# Nanobody mutations against a cupin domain-containing protein from Bacteroidota

Target, a cupin domain-containing protein: MKNFIKGISLVLALSSLVMKAQDKENKENKENKNLSIKVNKEESKDYIPAVRLLNNPDGSCTFEKGKIPTLKHLNTTTFWMSNKTEDWEKNAHPAPRRQYVITLKGNIRFKVTDGSTFIIKPGTVLLAEDLKGKGHSWDMVRSKSWERLYIPIAENADDFFVSDKDSE

Starting nanobody (VHH), numbered sequentially along the chain: QVQLVESGGGLVQAGGSLRLSCAASGSISSIDIMGWYRQAPGKQRELVAAIFRSGYIYYADSVKGRFTLSRDNAKNTVYLQMNSLKPEDTAVYYCNVDYGGFYWGQGTQVTVSS

The two are predicted to dock like this:
Amino acid sequence: MKNFIKGISLVLALSSLVMKAQDKENKENKENKNLSIKVNKEESKDYIPAVRLLNNPDGSCTFEKGKIPTLKHLNTTTFWMSNKTEDWEKNAHPAPRRQYVITLKGNIRFKVTDGSTFIIKPGTVLLAEDLKGKGHSWDMVRSKSWERLYIPIAENADDFFVSDKDSE
Amino acid sequence: QVQLVESGGGLVQAGGSLRLSCAASGSISSIDIMGWYRQAPGKQRELVAAIFRSGYIYYADSVKGRFTLSRDNAKNTVYLQMNSLKPEDTAVYYCNVDYGGFYWGQGTQVTVSS
Repeated sequence: MKNFIKGISLVLALSSLVMKAQDKENKENKENKNLSIKVNKEESKDYIPAVRLLNNPDGSCTFEKGKIPTLKHLNTTTFWMSNKTEDWEKNAHPAPRRQYVITLKGNIRFKVTDGSTFIIKPGTVLLAEDLKGKGHSWDMVRSKSWERLYIPIAENADDFFVSDKDSE
Repeated sequence: QVQLVESGGGLVQAGGSLRLSCAASGSISSIDIMGWYRQAPGKQRELVAAIFRSGYIYYADSVKGRFTLSRDNAKNTVYLQMNSLKPEDTAVYYCNVDYGGFYWGQGTQVTVSS
């Protein structure tokens, strides 16, 4: 264990700032167990549920369920909030830009080209990147309003989305 | 800061045509959506037509087949060709730009007499 206090998502670390309290010549047996347990808990808390809207190769709209790791720094230009909706937004349309949409209040059903749907409500983040084709539509389900943030992501920037298909 | 300059409104007889123009200027690099809203007296403002950066164009059902939106990306300008105008097209037409937020023109009056 040479200089790697190293390590690796240390506390523990590993993706979080465990009190590297155990950096000095701490006696390791109990601490290693605690570190391992702590890292496991932090890893399970390190993600926020997400759904990505995207285009298939033929230009149709589809979605993927997944998650976004916490503590990643995204570069954005500006962001804004809205509690207004307009009738045209409920018709099929593509995303105007690659963006996160963070719902603060509402229960919104999205529909993609093959007719399948998913729900966005507080606690699940939308990544919209269906930039071409006819896009998606949406409606409100048992809610009267949709309060949300729009956070643009540069087209070449990493969005950090992890698909559930790619997870174990 | 973004400024929008609208032109092309006026008075026209039913069945006639007008062409609206909106140029966006200022410190902008790219615009995600440009288009036109309209508001008739006593009604809510409605989206008439918009062009997305991807080239996708939305038209309100009430204007499909009569209005054509086009964009000159080099000039950040959109044009709304309005044909077969009807009295119900009478409204103030507002240019709108989505550039990380919404920017609005001052509006141009379109009046269609019967």

All structures and outcomes described here are computed predictions, not laboratory measurements.

## Round 1: Y56F

Y56F removes the hydroxyl from a CDR2 tyrosine that rests against target H93 and P94 and hydrogen-bonds to the backbone of target A92. Computationally, the binder carrying Y56F compares favorably with the starting design, and it becomes the current lead.

F56 gives up the hydrogen bond but keeps the H93 and P94 contacts and reaches target K134, while binder F52 gains contact with target H93. The ring seems to matter more than the hydroxyl, whose hydrogen bond may not repay the cost of shedding water.

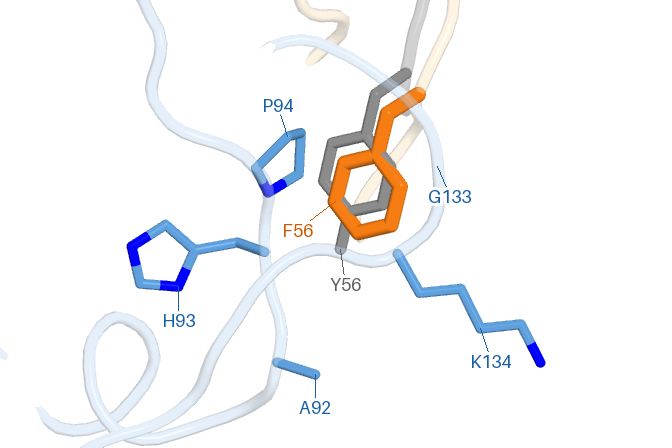
Y56F beside target A92, H93, P94, G133 and K134, with the old side chain in gray, the new one in orange and target residues in blue. Only one of the repeated predictions is pictured each time, with dashes for its possible hydrogen bonds; the description keeps to bonds found in a majority of the models.

## Round 2: F52K

F52K puts a flexible, charged side chain in place of a CDR2 ring that contacts target W88, H93, P94 and P96. This variant is predicted to bind far less tightly than the current lead and is set aside.

No reliable binding arrangement emerges, so the contacts of K52 cannot be assigned. A lysine is presumably a poor substitute for a flat ring on this surface of aromatic and proline residues.

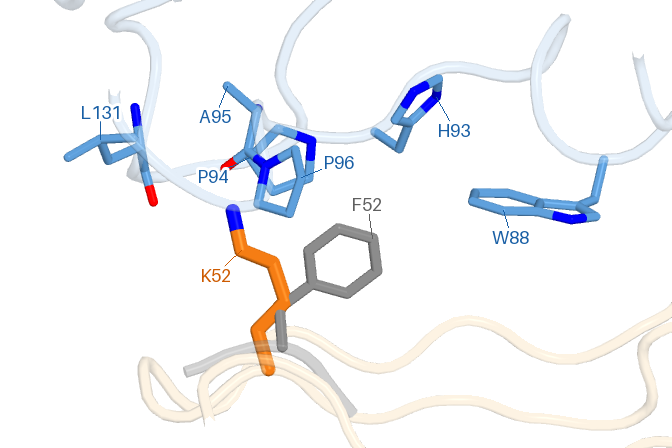
F52K, with the variant laid onto the earlier design's pose, near target W88, H93, P94, A95, P96 and L131.

## Round 3: D32E

D32E lengthens a CDR1 aspartate that lies against target P96 and R97 and forms a salt bridge with the latter. Relative to the current lead, D32E is expected to bind much worse, and the aspartate stays.

E32 only grazes those residues and makes no salt bridge, and binder F52 loses contact with target H93. Since the charge is unchanged, the extra methylene probably misplaces the carboxylate.

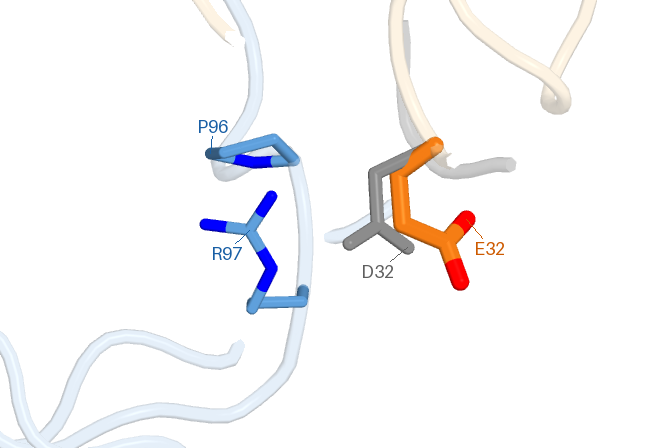
D32E with target P96 and R97.

## Round 4: G101H

G101H adds an imidazole side chain at a CDR3 glycine that has only marginal contact with target W80. In the computed comparison, the binder carrying G101H binds better than the current lead and replaces it.

H101 merely brushes target T78, so direct contacts do not explain the gain. One possibility is that replacing a flexible glycine helps to settle the loop.

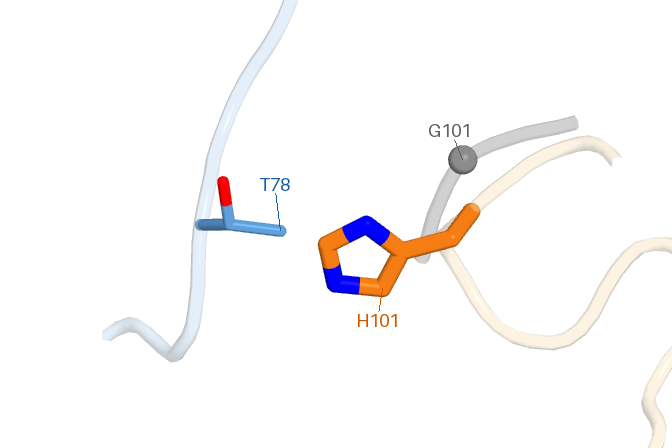
G101H with target T78.

## Round 5: F52Y

F52Y adds a hydroxyl to the binder ring that lies against target W88, H93, P94 and P96. Taken alone, the mutation is predicted to weaken binding greatly, and the current lead is kept.

Y52 hydrogen-bonds to the backbone of target P94 and retains contact with P94 and P96, but not with W88 or H93. The binder shifts on the target, and its D32 loses contact with target P96. In this background, the displacement may cost more than the new hydrogen bond provides.

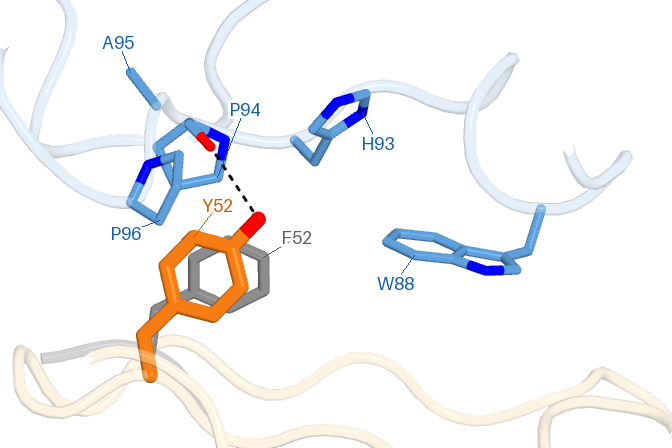
F52Y among target W88, H93, P94, A95 and P96.

## Round 6: D32E

D32E is now made in the lead that carries H101, where binder D32 still contacts target P96 and is salt-bridged to target R97. Relative to the current lead, modelled binding is far worse, so the mutation is dropped.

This time E32 sits against both residues, yet the salt bridge is again absent. Binder F102 also loses a contact with target W80. The missing salt bridge is common to both glutamate variants, which suggests that side-chain length governs this charge pair.

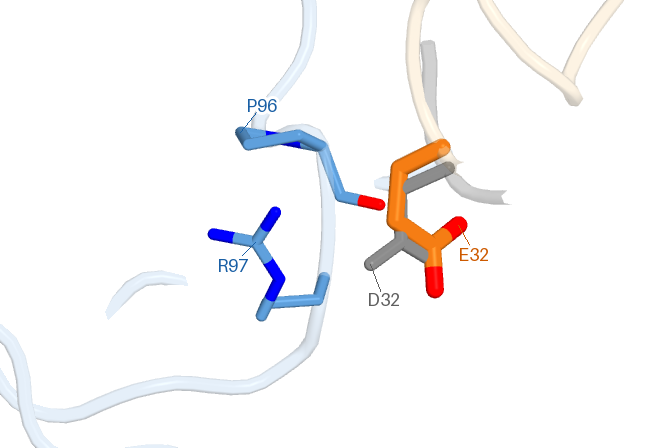
D32E beside target P96 and R97.

## Round 7: S54V

S54V replaces a small polar CDR2 residue with a branched, nonpolar one. The serine hydrogen-bonds to the backbone of target L131 in the starting design, but in the current lead it only skims target P94, L131 and K132. Computationally, the binder carrying S54V compares very unfavorably with the lead, which is retained.

V54 makes just a faint contact with target L131. Elsewhere, binder F56 loses target K134 and binder F102 loses target W80. Branching close to the backbone may disturb how CDR2 sits, and valine cannot offer the serine's hydroxyl.

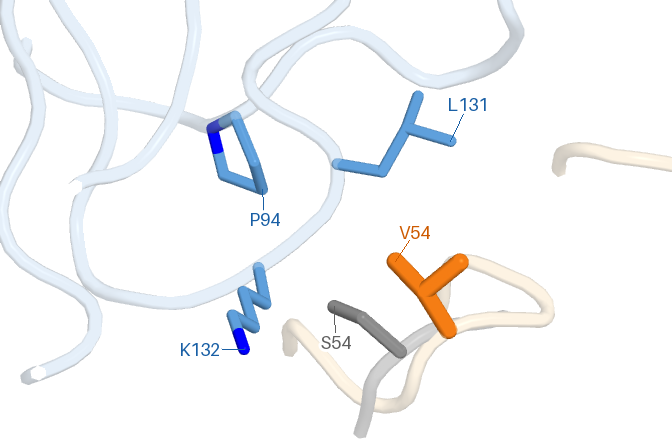
S54V near target P94, L131 and K132.

## Round 8: F56Y, Y58R and F102K

F56Y, Y58R and F102K change three aromatic binder residues at once. In CDR2, F56 contacts target H93, P94 and K134, and Y58 contacts target W88. In CDR3, F102 rests on target W80. The triple variant may well bind less tightly than the current lead, according to the prediction, and none of its mutations is carried forward.

Y56 touches target P94, G133 and K134, R58 lies against target N91, and K102 forms a salt bridge with target E86. The new charge pair may not make up for losing ring contacts with both target tryptophans, although this round cannot separate the three effects.

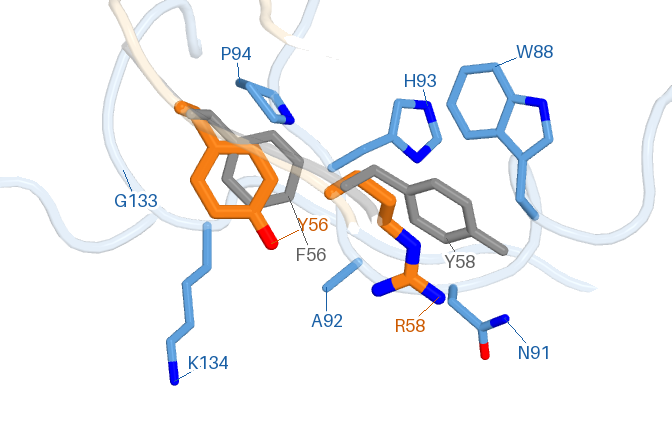
F56Y and Y58R with target W88, N91, A92, H93, P94, G133 and K134.

## Round 9: F52Y, D98L and G100P

This round combines F52Y with the CDR3 mutations D98L and G100P. Binder F52 contacts target W88, H93, P94 and P96, binder D98 forms a salt bridge with target R97, and binder G100 lightly touches target T78, W80 and R97. Relative to the current lead, the combination is expected to bind much worse and is not kept.

Y52 holds only target P94 and P96. L98 trades the salt bridge for contact with target W88, and P100 meets target W80 as binder F102 loses it. Removing an acidic partner of R97 is a plausible cost, but F52Y alone also fares badly on this lead, so the CDR3 mutations cannot be judged individually.

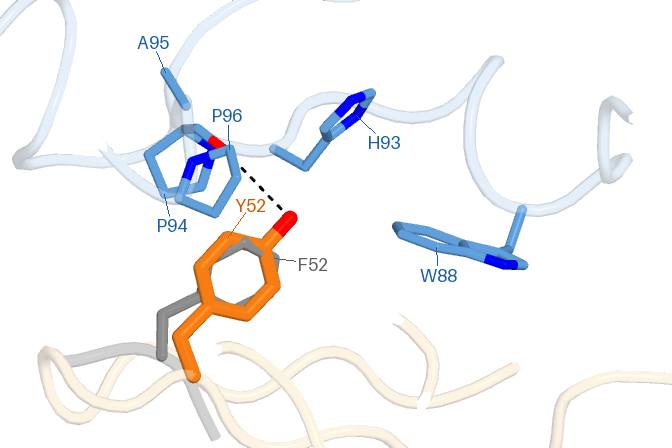
F52Y with target W88, H93, P94, A95 and P96.

## Round 10: F56Y

F56Y, now on its own, restores the starting tyrosine where the binder's phenylalanine contacts target H93, P94 and K134. Computed binding compares unfavorably with that of the current lead, and F56 stays.

Y56 keeps all three contacts and regains the hydrogen bond to the backbone of target A92. The benefit of phenylalanine is therefore unlikely to come from reaching K134, and a cost of partly burying the hydroxyl fits better. This mutation may also account for some of the loss in round 8.

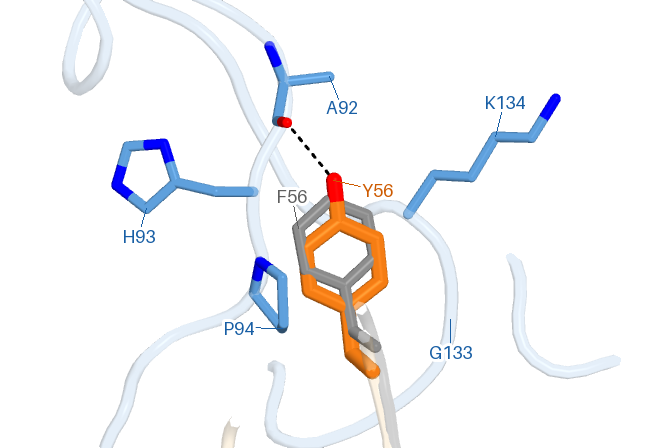
F56Y beside target A92, H93, P94, G133 and K134.

## Round 11: S30R, Y99I and G100L

S30R in CDR1 is combined with Y99I and G100L in CDR3. Neither binder S30 nor Y99 has a persistent target contact, and binder G100 only brushes target T78, W80 and R97. Taken together, the mutations are predicted to tighten binding, and this variant becomes the current lead.

R30 forms a salt bridge with target E155, as does the unchanged binder R53. L100 settles against target R97 and P152, while I99 makes no lasting contact. Added charge pairing and nonpolar contact could both contribute, but no single mutation can be credited.

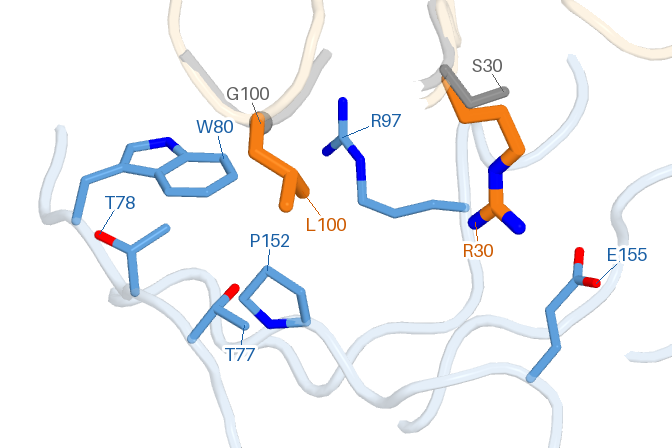
G100L and S30R with target T77, T78, W80, R97, P152 and E155.

## Round 12: S54I

S54I places a larger branched side chain at the binder serine that skims target P94, L131 and K132. Relative to the current lead, S54I is predicted to bind far worse, so the serine remains.

I54 makes fuller contact with all three residues. Binder L100 gains target T78, while binder D32 loses target P96. More contact at position 54 does not help here, and together with the valine result this suggests that the site needs a small or polar residue.

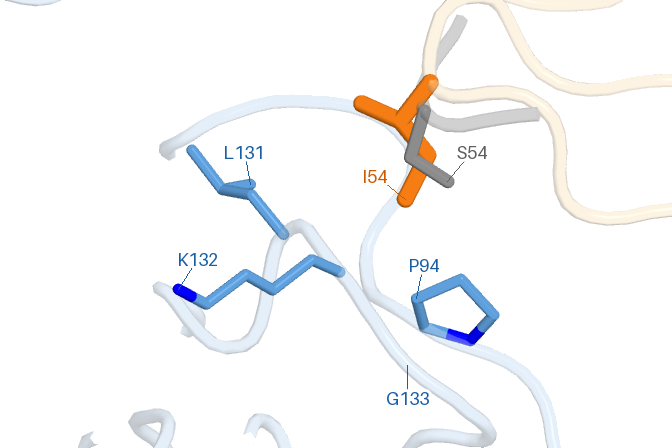
S54I near target P94, L131, K132 and G133.

## Round 13: L100V

L100V shortens the CDR3 leucine that lies against target R97 and P152. Computationally, the binder carrying L100V binds comparably to the current lead, which keeps its leucine.

V100 retains target R97 and exchanges P152 for W80. This patch appears to accept either aliphatic side chain, perhaps because one nonpolar contact substitutes for the other.

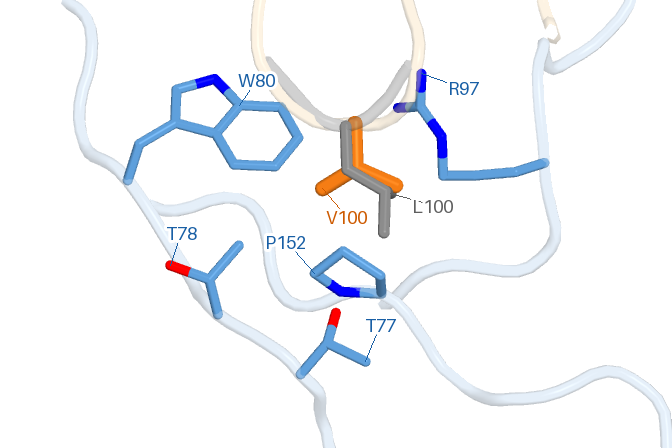
L100V among target T77, T78, W80, R97 and P152.

## Round 14: F56W

F56W enlarges the binder ring that contacts target H93, P94 and K134. Taken alone, this variant may well bind less tightly than the current lead on the computed evidence, and it is not adopted.

W56 keeps target H93 and P94 but not K134. Binder F52 gains target A95 while losing H93, and binder D32 loses target P96. The bulkier indole probably unsettles its neighbors, and like tyrosine it brings a polar group that phenylalanine lacks.

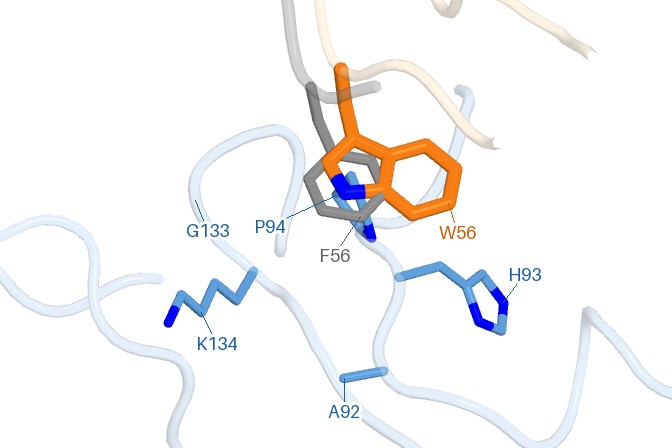
F56W beside target A92, H93, P94, G133 and K134.

## Round 15: F52Y

F52Y is made in the lead that carries R30, I99 and L100, where binder F52 still contacts target W88, H93, P94 and P96. Relative to the current lead, the variant is expected to bind about the same, and phenylalanine is retained.

Y52 again keeps target P94 and P96 and loses W88 and H93, so those losses alone cannot explain the large penalty in round 5. The contacts added in round 11 may hold the binder well enough to tolerate the hydroxyl.

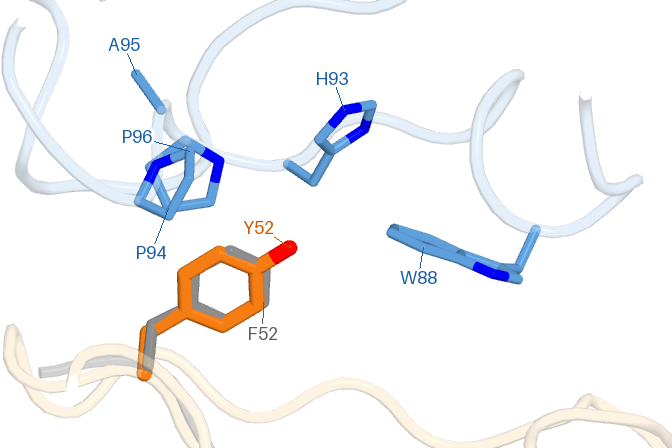
F52Y near target W88, H93, P94, A95 and P96.

## Final design

The best design overall is the lead from round 11, carrying S30R, Y56F, Y99I, G100L and G101H. It is predicted to bind far better than the starting nanobody, and its interface is modelled with confidence.

Final sequence: QVQLVESGGGLVQAGGSLRLSCAASGSISRIDIMGWYRQAPGKQRELVAAIFRSGFIYYADSVKGRFTLSRDNAKNTVYLQMNSLKPEDTAVYYCNVDILHFYWGQGTQVTVSS

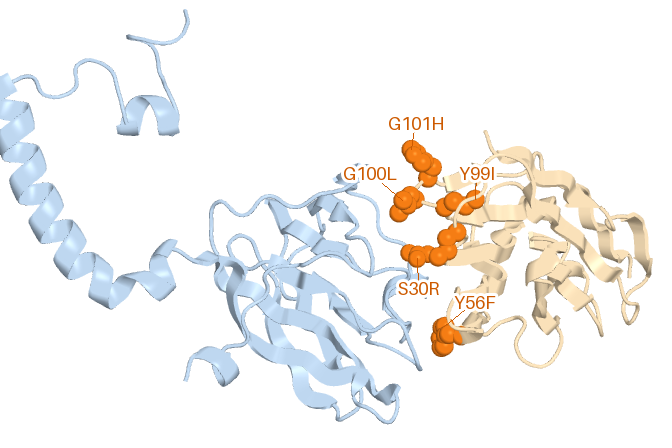
The whole final complex, with the target in pale blue, the binder in pale orange and side chains that differ from the start as orange spheres.

## What the predictions favor

The predictions favor aromatic and aliphatic cover for the target surface running from W88 to P96. Phenylalanine is preferred at binder position 56 over tyrosine or tryptophan. It is also the dependable choice at binder position 52, where lysine is strongly disfavored and tyrosine is at best neutral. Binder I33 on target P96, binder L47 and Y58 on target W88, and the hydrogen bond from binder Y37 to target E86 complete this region, though none is tested alone.

Charge pairs flank these contacts. Target R97 is met by binder D32 and D98, with the short aspartate strongly favored at position 32. Target E155 pairs with binder R30 and R53. In CDR3, leucine or valine suits position 100 beside target R97, F102 covers target W80, and histidine is favored over glycine at 101 for reasons the contacts leave unclear.

The predictions argue against lengthening binder D32, replacing binder S54 with a branched hydrophobic residue, or exchanging the binder's interface rings for charged side chains. An added hydrogen bond or extra contact does not by itself signal better predicted binding to this target.